Binder edits against a phage tail assembly protein

Target, a phage tail assembly protein from Enterobacterales: MSEIISEKTVTLDTPIKRGKTEIKTIVLRKPQSGALRGVRLQALMEMDVNAVMAVLPRVSTPALTAQEINEMDPADLVALSVEVVTFLLPKSATSGFLTA

Starting minibinder: SSPREQARSIIVALMANLMLYFAEQGVTEEGLVDTFLRLVKRGILTPEEVKRVAEIMIRKRPEDAEDFRRMYRGFEEGMRELARQ

Co-folded model of the target and the binder:
């Protein structure tokens, strides 16, 4: 059966404030080719910060801004980056498969 | 090694890139320790993987090796404190 995971929800340790409201969770979706426009895939797979910051707004709900990403709690940014990169790994690699 | 092990090794190596970025942006040693502790608490890394990330950070920036070793010792102390809770 297909084991396609197209969305992941990440709960933030440090909620992001937008006026009177707070963003406590981010839903990340699997990047499609449009989300990767202008982004070198190898740089994203290496967690290059510029690549992560370019892709993350395009795949997050609510859509994160560059300022929010720059000011985000480090543990939360790592959590989000790992999930984005995990979407791009072969499914066998995330549960026991080939990576090379 | 298995595909899963290779994937985890890739994630561990790439985690080092983010942690080095945070250090370059001025996150303190205490902040890096706190980040690792929270990543373990959230199940994103294992303690063994944190050790491997720290080793990679040292290899990539050997001029900061003693700072990163001290950071890792702080992480170990933090893990002992968590175990008491």
């Amino acid at each position: 059966m297909s084991e396609i995971i197209s969305e992941k929800t990440v709960t933030l340790d440090t909620p992001i404030k937008r006026g009177k409201t707070e963003i406590k969770t981010i839903v990340l979706r699997k990047p499609q080719s449009g989300a990767l426009r202008g982004v070198r895939l190898q740089a994203l797979m290496e967690m290059d910060v510029n690549a992560v910051m370019a892709v993350l707004p395009r795949v997050s709900t609510p859509a994160l801004t560059a300022q929010e990403i720059n000011e985000m709690d480090p543990a939360d940014l790592v959590a989000l980056s790992v999930e984005v990169v995990t979407f791009l790994l072969p499914k066998s690699a995330t549960s026991g498969f080939l990576t090379a | 090694s298995s595909p899963r092990e290779q994937a985890r090794s890739i994630i561990v190596a790439l985690m080092a890139n983010l942690m080095l970025y945070f250090a370059e942006q001025g996150v303190t040693e205490e902040g890096l320790v706190d980040t690792f502790l929270r990543l373990v608490k959230r199940g994103i890394l294992t303690p063994e993987e944190v050790k491997r990330v720290a080793e990679i950070m040292i290899r990539k920036r050997p001029e900061d090796a003693e700072d990163f070793r001290r950071m890792y010792r702080g992480f170990e102390e933090g893990m002992r404190e968590l175990a008491r809770q």

None of these binders was made or assayed, so all structures and outcomes are computed predictions.

1. How do Pro3Ser, Arg4Gly and Asn17Lys affect the starting binder, our first reference? In its first helix, Pro3 and Arg4 graze the target's Ser92–Phe97 stretch, and Asn17 hydrogen-bonds to the backbone of target Glu46. Prediction: The candidate ranks lower. Lys17 keeps the hydrogen bond, but Ser3 loses steady contact and Gly4 only brushes target Gly96. Glycine may also loosen the helix.

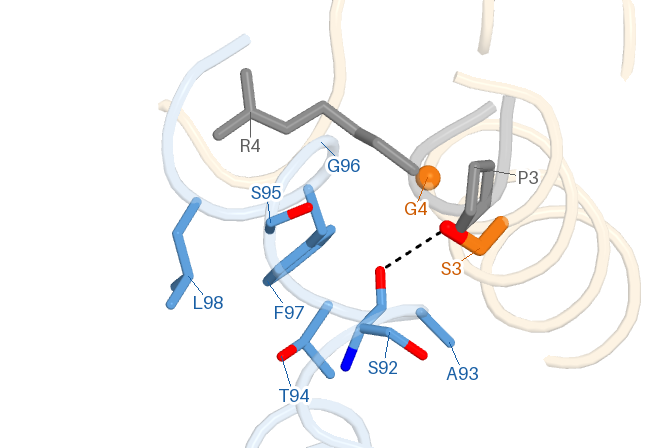
Arg4Gly and Pro3Ser, with old side chains in gray, new ones in orange and target Ser92–Leu98 in blue. Only one of the repeated predictions is pictured each time, with dashes for its possible hydrogen bonds; some don't hold up in repeat predictions, and the text doesn't count them.

2. What comes of Arg4Lys, Ile11Asn and Leu14Phe? Along the first helix, Arg4 skims target Ala93–Phe97, Ile11 brushes target Val85 and Thr86, and Leu14 rests against target Met45, Glu46 and Met47. Prediction: This set ranks far worse, with no reliable bound arrangement. Polar asparagine or bulky phenylalanine may fit this largely nonpolar surface poorly.

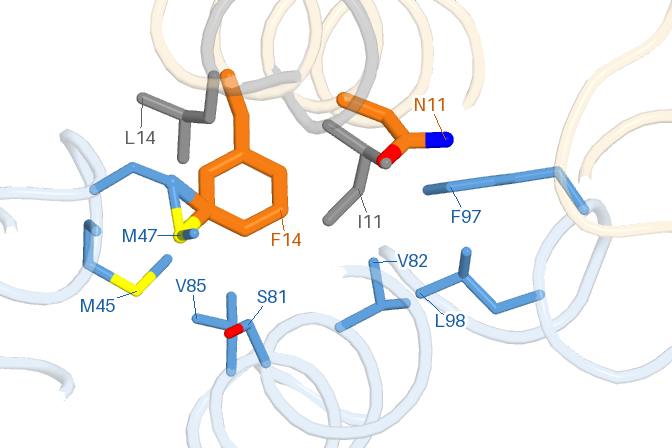
Leu14Phe and Ile11Asn with target Met45, Met47, Val82 and Val85.

3. What do Gln6Tyr and Phe22Val do? In the first helix, Gln6 has no lasting target contact, while Phe22 covers target Pro74, Leu77 and Val78. Prediction: The modelled interaction gets weaker. Tyr6 stays off the target, and Val22 reaches only Pro74. Although binder Ile10 now meets target Met47, the shorter valine probably leaves a hydrophobic patch underfilled.

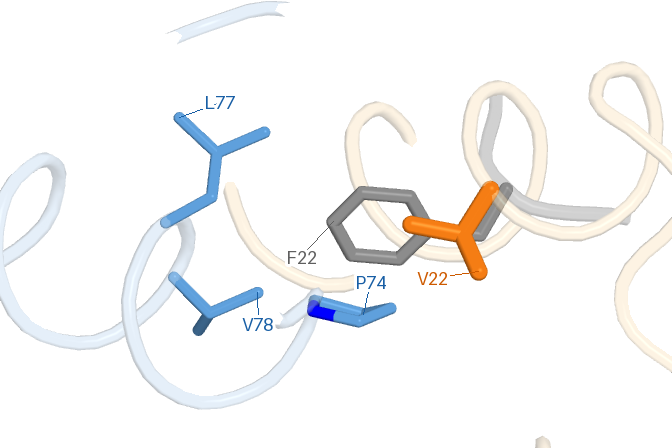
Phe22Val with target Pro74, Leu77 and Val78.

4. How do Leu18Phe, Phe22Val and Ile44Phe fare? Leu18, in the first helix, lies against target Met47 and Val78, Phe22 covers the patch around target Leu77, and loop residue Ile44 meets target Ala79. Prediction: The candidate ranks much lower and cannot be placed with confidence. The new rings may crowd the interface while valine leaves a gap.

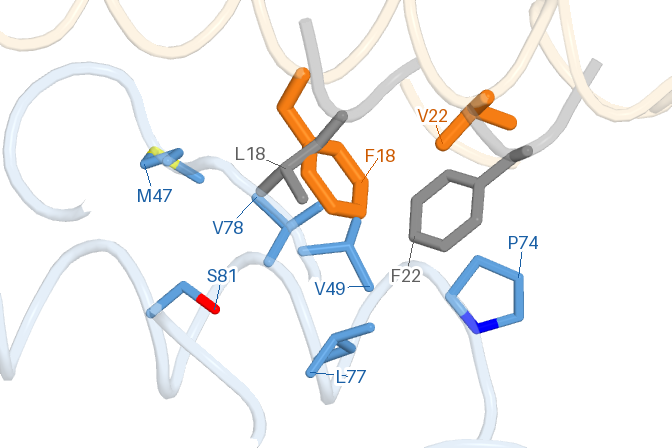
Leu18Phe and Phe22Val with target Met47, Pro74, Leu77 and Val78.

5. What follows from Ser2Tyr and Met15Phe? Ser2, in the binder's opening loop, has no steady partner, while Met15 in the first helix sits against target Val78 and Val82. Prediction: The pair is expected to reduce affinity sharply, and the binder's placement becomes uncertain. A rigid ring may not fit where flexible methionine does.

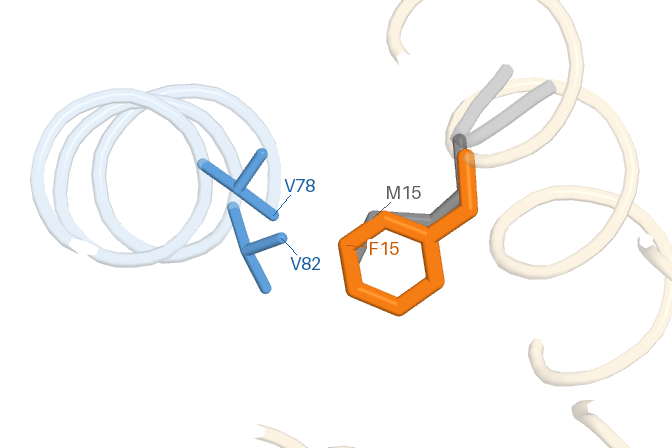
Met15Phe with target Val78 and Val82.

6. Where do Pro3Trp, Ala7Tyr and Tyr21Ser leave the design? In the first helix, Pro3 grazes target Ser92 and Ala93, Ala7 sits against that same alanine, and Tyr21 leans on target Val49. Prediction: It ranks far lower, without a dependable model of the complex. Crowding near Ala93 and loss of the ring against Val49 are both plausible causes.

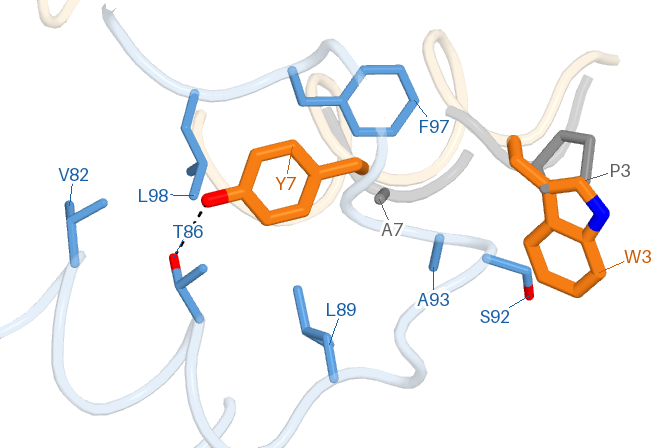
Ala7Tyr and Pro3Trp with target Leu89, Ser92, Ala93 and Phe97.

7. What is the effect of Ser9Ala and Met15Ile? Ser9, in the first helix, makes no steady target contact, and Met15 lies against target Val78 and Val82. Prediction: The modelled interaction gets much stronger, and this candidate becomes the reference, carrying both edits forward. Ile15 touches the same valines and Ala9 remains off the interface, so their contacts do not explain the gain. Isoleucine may fit more snugly, and alanine may steady the helix.

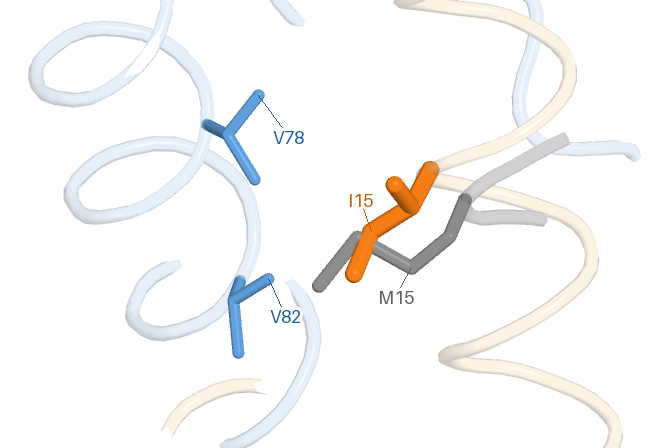
Met15Ile with target Val78 and Val82.

8. How do Ile15Tyr and Leu18Ile compare with the new reference? Both old residues touch target Val78, and Ile15 also meets target Val82. Prediction: The candidate ranks far worse, and no trustworthy placement emerges. Tyrosine may be too large for the site, while isoleucine's branching near the backbone could disturb packing at binder position 18.

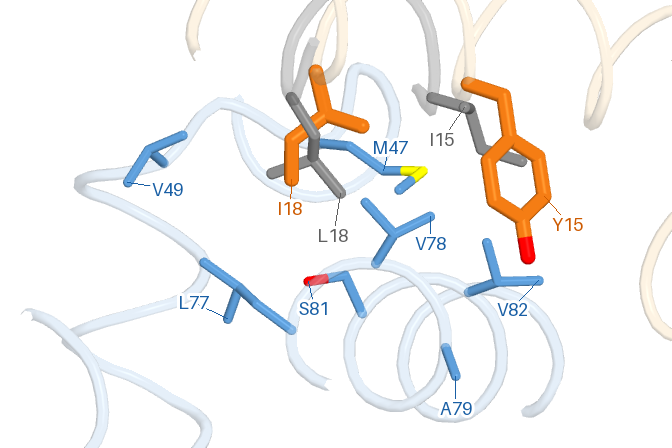
Leu18Ile and Ile15Tyr with target Met47, Val78 and Val82.

9. What happens with Thr35Ser and Arg38Ile in the second helix? Thr35 rests on target Pro74 and Ala75, while Arg38 touches that alanine and forms salt bridges with target Asp13 and Asp73. Prediction: These edits are predicted to weaken binding greatly. Ser35 only grazes its partners, and Ile38 keeps just Ala75. Binder Arg42 loses its packing against Asp13, though binder Ile11 gains target Phe97. The lost charge pairing is a likely cause.

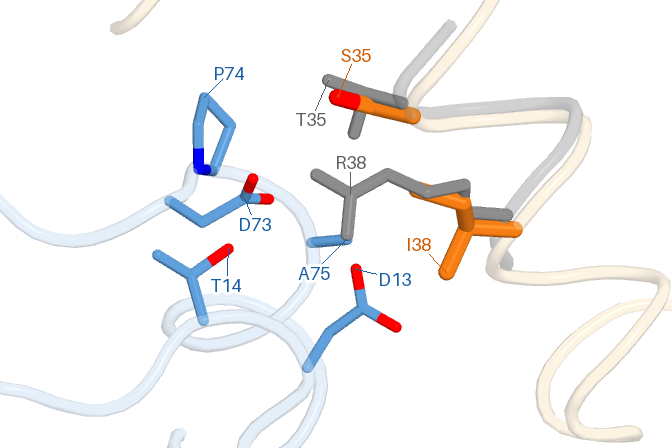
Arg38Ile and Thr35Ser with target Asp13, Asp73, Pro74 and Ala75.

10. What do Ala7Asp, Asn17Gly and Ile44Gln change? Ala7 meets target Ala93, Asn17 bonds to the target's Glu46 backbone and touches its Met47, and Ile44 meets target Ala79. Prediction: A large drop in affinity is expected. Asp7 shifts to target Leu89, Gly17 loses the hydrogen bond, and Gln44 stays on Ala79. Packing also rearranges elsewhere. The missing bond and polar groups beside nonpolar partners may each contribute.

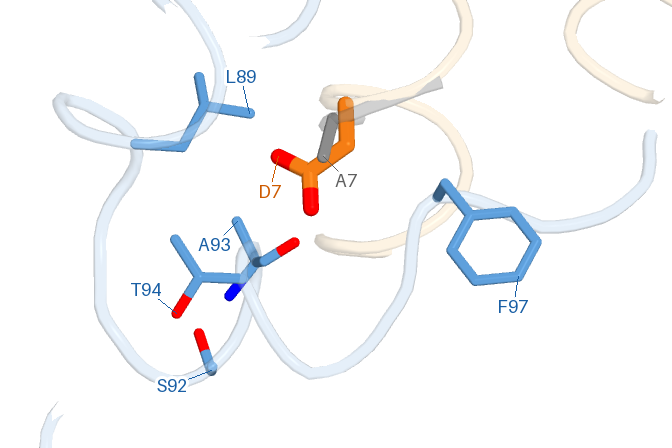
Ala7Asp with target Leu89, Ala93 and Phe97.

11. How do Ile15Leu and Tyr21Phe rank? Ile15 spans target Val78 and Val82, and Tyr21 lies against target Val49. Prediction: They rank lower. Phe21 retains Val49, but Leu15 holds only Val78. Isoleucine's shape may suit the valine pair better, although the lost tyrosine hydroxyl could also matter.

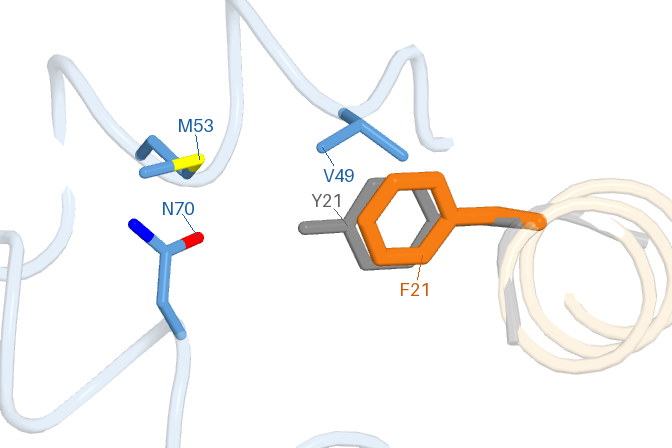
Tyr21Phe with target Val49, Met53 and Asn70.

12. What results from Arg4Thr, Leu14Val and Arg38Tyr? In this reference, Arg4 rests on target Phe97, Leu14 contacts target Met47, Ser81, Val82 and Val85, and Arg38 pairs with target Asp13 and Asp73. Prediction: The candidate ranks much worse, with its binding position unresolved. Uncharged tyrosine cannot replace the salt bridges, which may account for part of the drop.

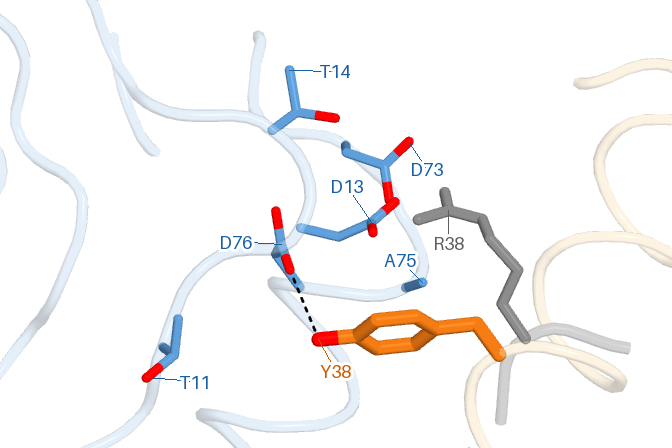
Arg38Tyr with target Asp13, Asp73, Ala75 and Asp76.

13. What about Tyr21Phe with Arg38His? Tyr21 touches target Val49, and Arg38 bridges target Asp13 and Asp73. Prediction: The modelled interaction gets weaker. Phe21 keeps Val49 and adds target Met53, but His38 merely brushes target Asp13 and Ala75. Shorter and mostly neutral, histidine seems a poor substitute beside these acids.

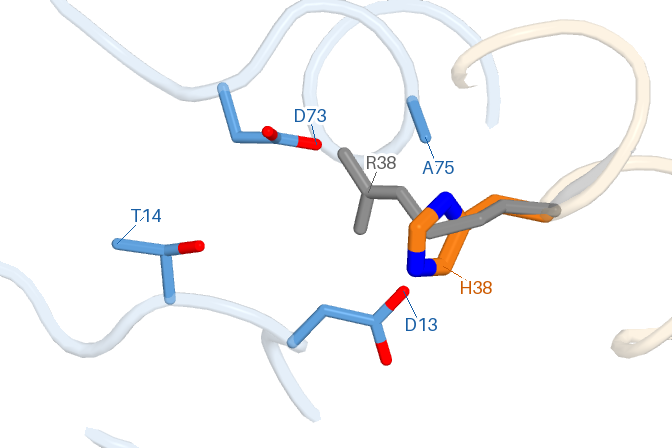
Arg38His with target Asp13, Asp73 and Ala75.

14. How does the binder respond to Leu14Thr and Phe22Asp? Leu14 contacts target Met47, Ser81, Val82 and Val85, while Phe22 covers target Pro74, Leu77 and Val78. Prediction: Binding is predicted to weaken sharply. Thr14 keeps only Met47, Asp22 scarcely reaches Pro74, and binder Thr35 loses its hold on that proline. Replacing a ring with a charge on a hydrophobic patch is probably costly.

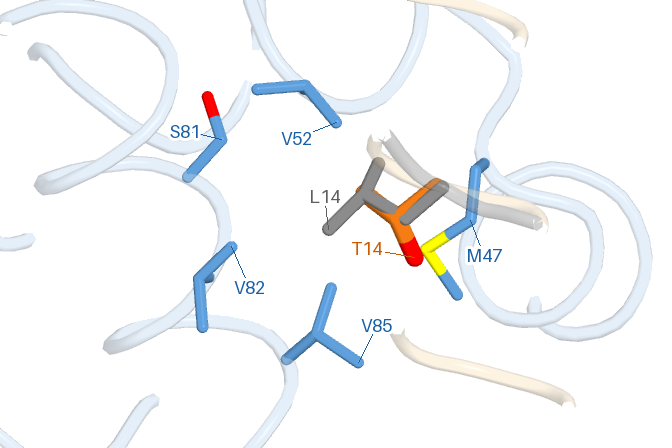
Leu14Thr with target Met47, Ser81, Val82 and Val85.

15. What do Ile11Val, Arg42Leu and Ile44Ala bring? Ile11 meets target Val82, and Ile44 meets target Ala79. Arg42, in the second helix, hydrogen-bonds to the backbone of target Thr11 and forms salt bridges with target Asp13 and Asp76. Prediction: The candidate ranks far lower and yields no convincing complex. Leucine cannot make arginine's polar bonds, and the other edits may thin the packing.

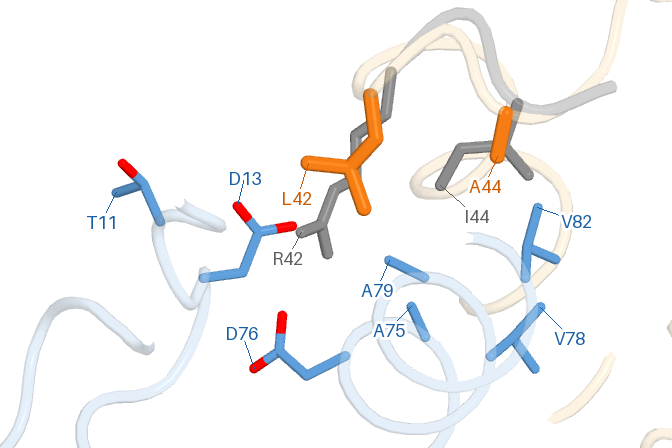
Arg42Leu and Ile44Ala with target Thr11, Asp13, Asp76 and Ala79.

16. Where does a candidate with Pro3Val, Ile15Trp and Thr35Tyr stand? Pro3 touches target Ala93, Ile15 spans target Val78 and Val82, and Thr35 rests on target Pro74 and Ala75. Prediction: It ranks much worse, and its placement is too uncertain to read contacts from. Large rings on both helices may hold the binder away from the target.

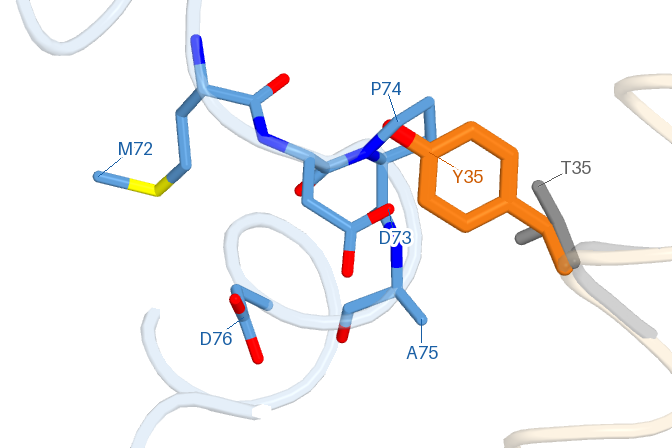
Thr35Tyr, overlaid on the reference's pose, with target Asp73, Pro74 and Ala75.

17. How do Ile15Trp, Phe22Trp and Arg42Glu play out? Ile15 and Phe22 flank target Val78, while Arg42 engages target Thr11, Asp13 and Asp76. Prediction: The set is expected to reduce affinity greatly, with no reliable bound structure. The aspartates would probably repel glutamate, and the tryptophans may overfill their sites.

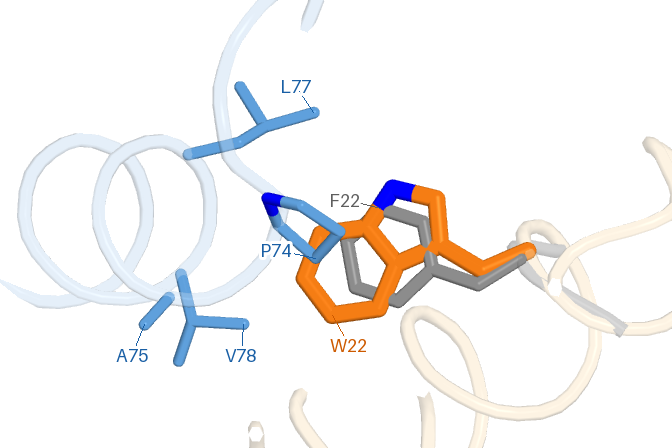
Phe22Trp, overlaid on the reference's pose, with target Pro74, Leu77 and Val78.

18. What comes of Ile10Tyr, Leu14Gly and Thr35Val? Ile10, in the first helix, touches target Leu89; Leu14 contacts target Met47, Ser81, Val82 and Val85; and Thr35 rests on target Pro74 and Ala75. Prediction: The candidate ranks higher and becomes the reference. Tyr10 only brushes target Met45, Gly14 grazes target Glu46 and Met47, and Val35 keeps threonine's partners. Binder Ile11 gains Val85, and binder Ile15 gains Met47. These neighbours may take over leucine's role while nonpolar valine suits its site better, but no edit can be credited alone.

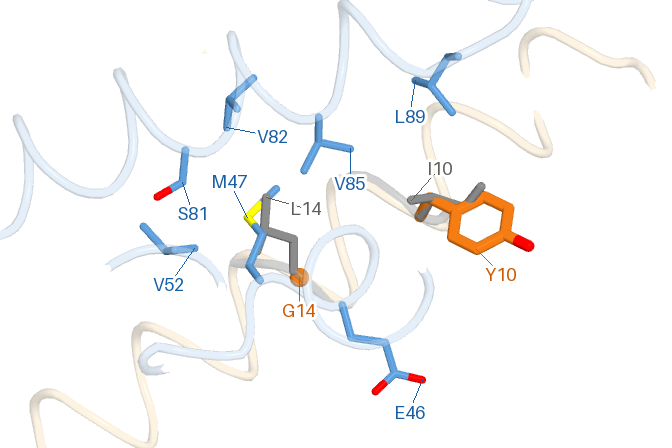
Leu14Gly and Ile10Tyr with target Glu46, Met47, Val82, Val85 and Leu89.

The best design overall is candidate 18, which ranks far better than the start and carries Ser9Ala, Ile10Tyr, Leu14Gly, Met15Ile and Thr35Val. Its interface is modelled with confidence.

Final sequence: SSPREQARAYIVAGIANLMLYFAEQGVTEEGLVDVFLRLVKRGILTPEEVKRVAEIMIRKRPEDAEDFRRMYRGFEEGMRELARQ

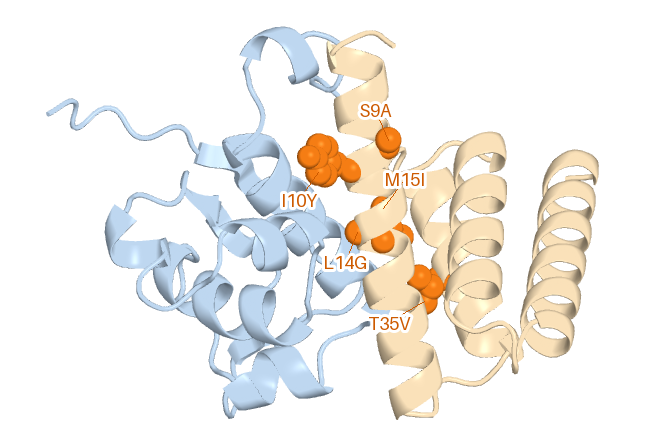
The final complex, with the target in pale blue, the binder in pale orange and side chains that differ from the start as orange spheres.

For this target, the predictions favor a hydrophobic face on the binder's first helix. Ile11, Ile15 and Leu18 cover target Met47, Val78, Val82 and Val85, with isoleucine the apparent preference at position 15. Aromatic Tyr21 meets target Val49, Phe22 covers target Pro74, Leu77 and Val78, and Asn17 adds a hydrogen bond to the backbone of target Glu46. Small Ala7 sits against target Ala93. Binder position 14 can do without a side chain, at least alongside Tyr10 and Val35.

On the second helix, the predictions favor long, positive side chains, with Arg38 and Arg42 reaching the acidic cluster of target Asp13, Asp73 and Asp76. Nonpolar Val35, Leu39 and loop residue Ile44 complete the packing around target Pro74, Ala75, Val78 and Ala79.

The predictions argue against aromatic rings at binder position 15, small or charged residues at 22, and replacing either of those arginines. Because every candidate combines edits, each of these preferences remains an inference.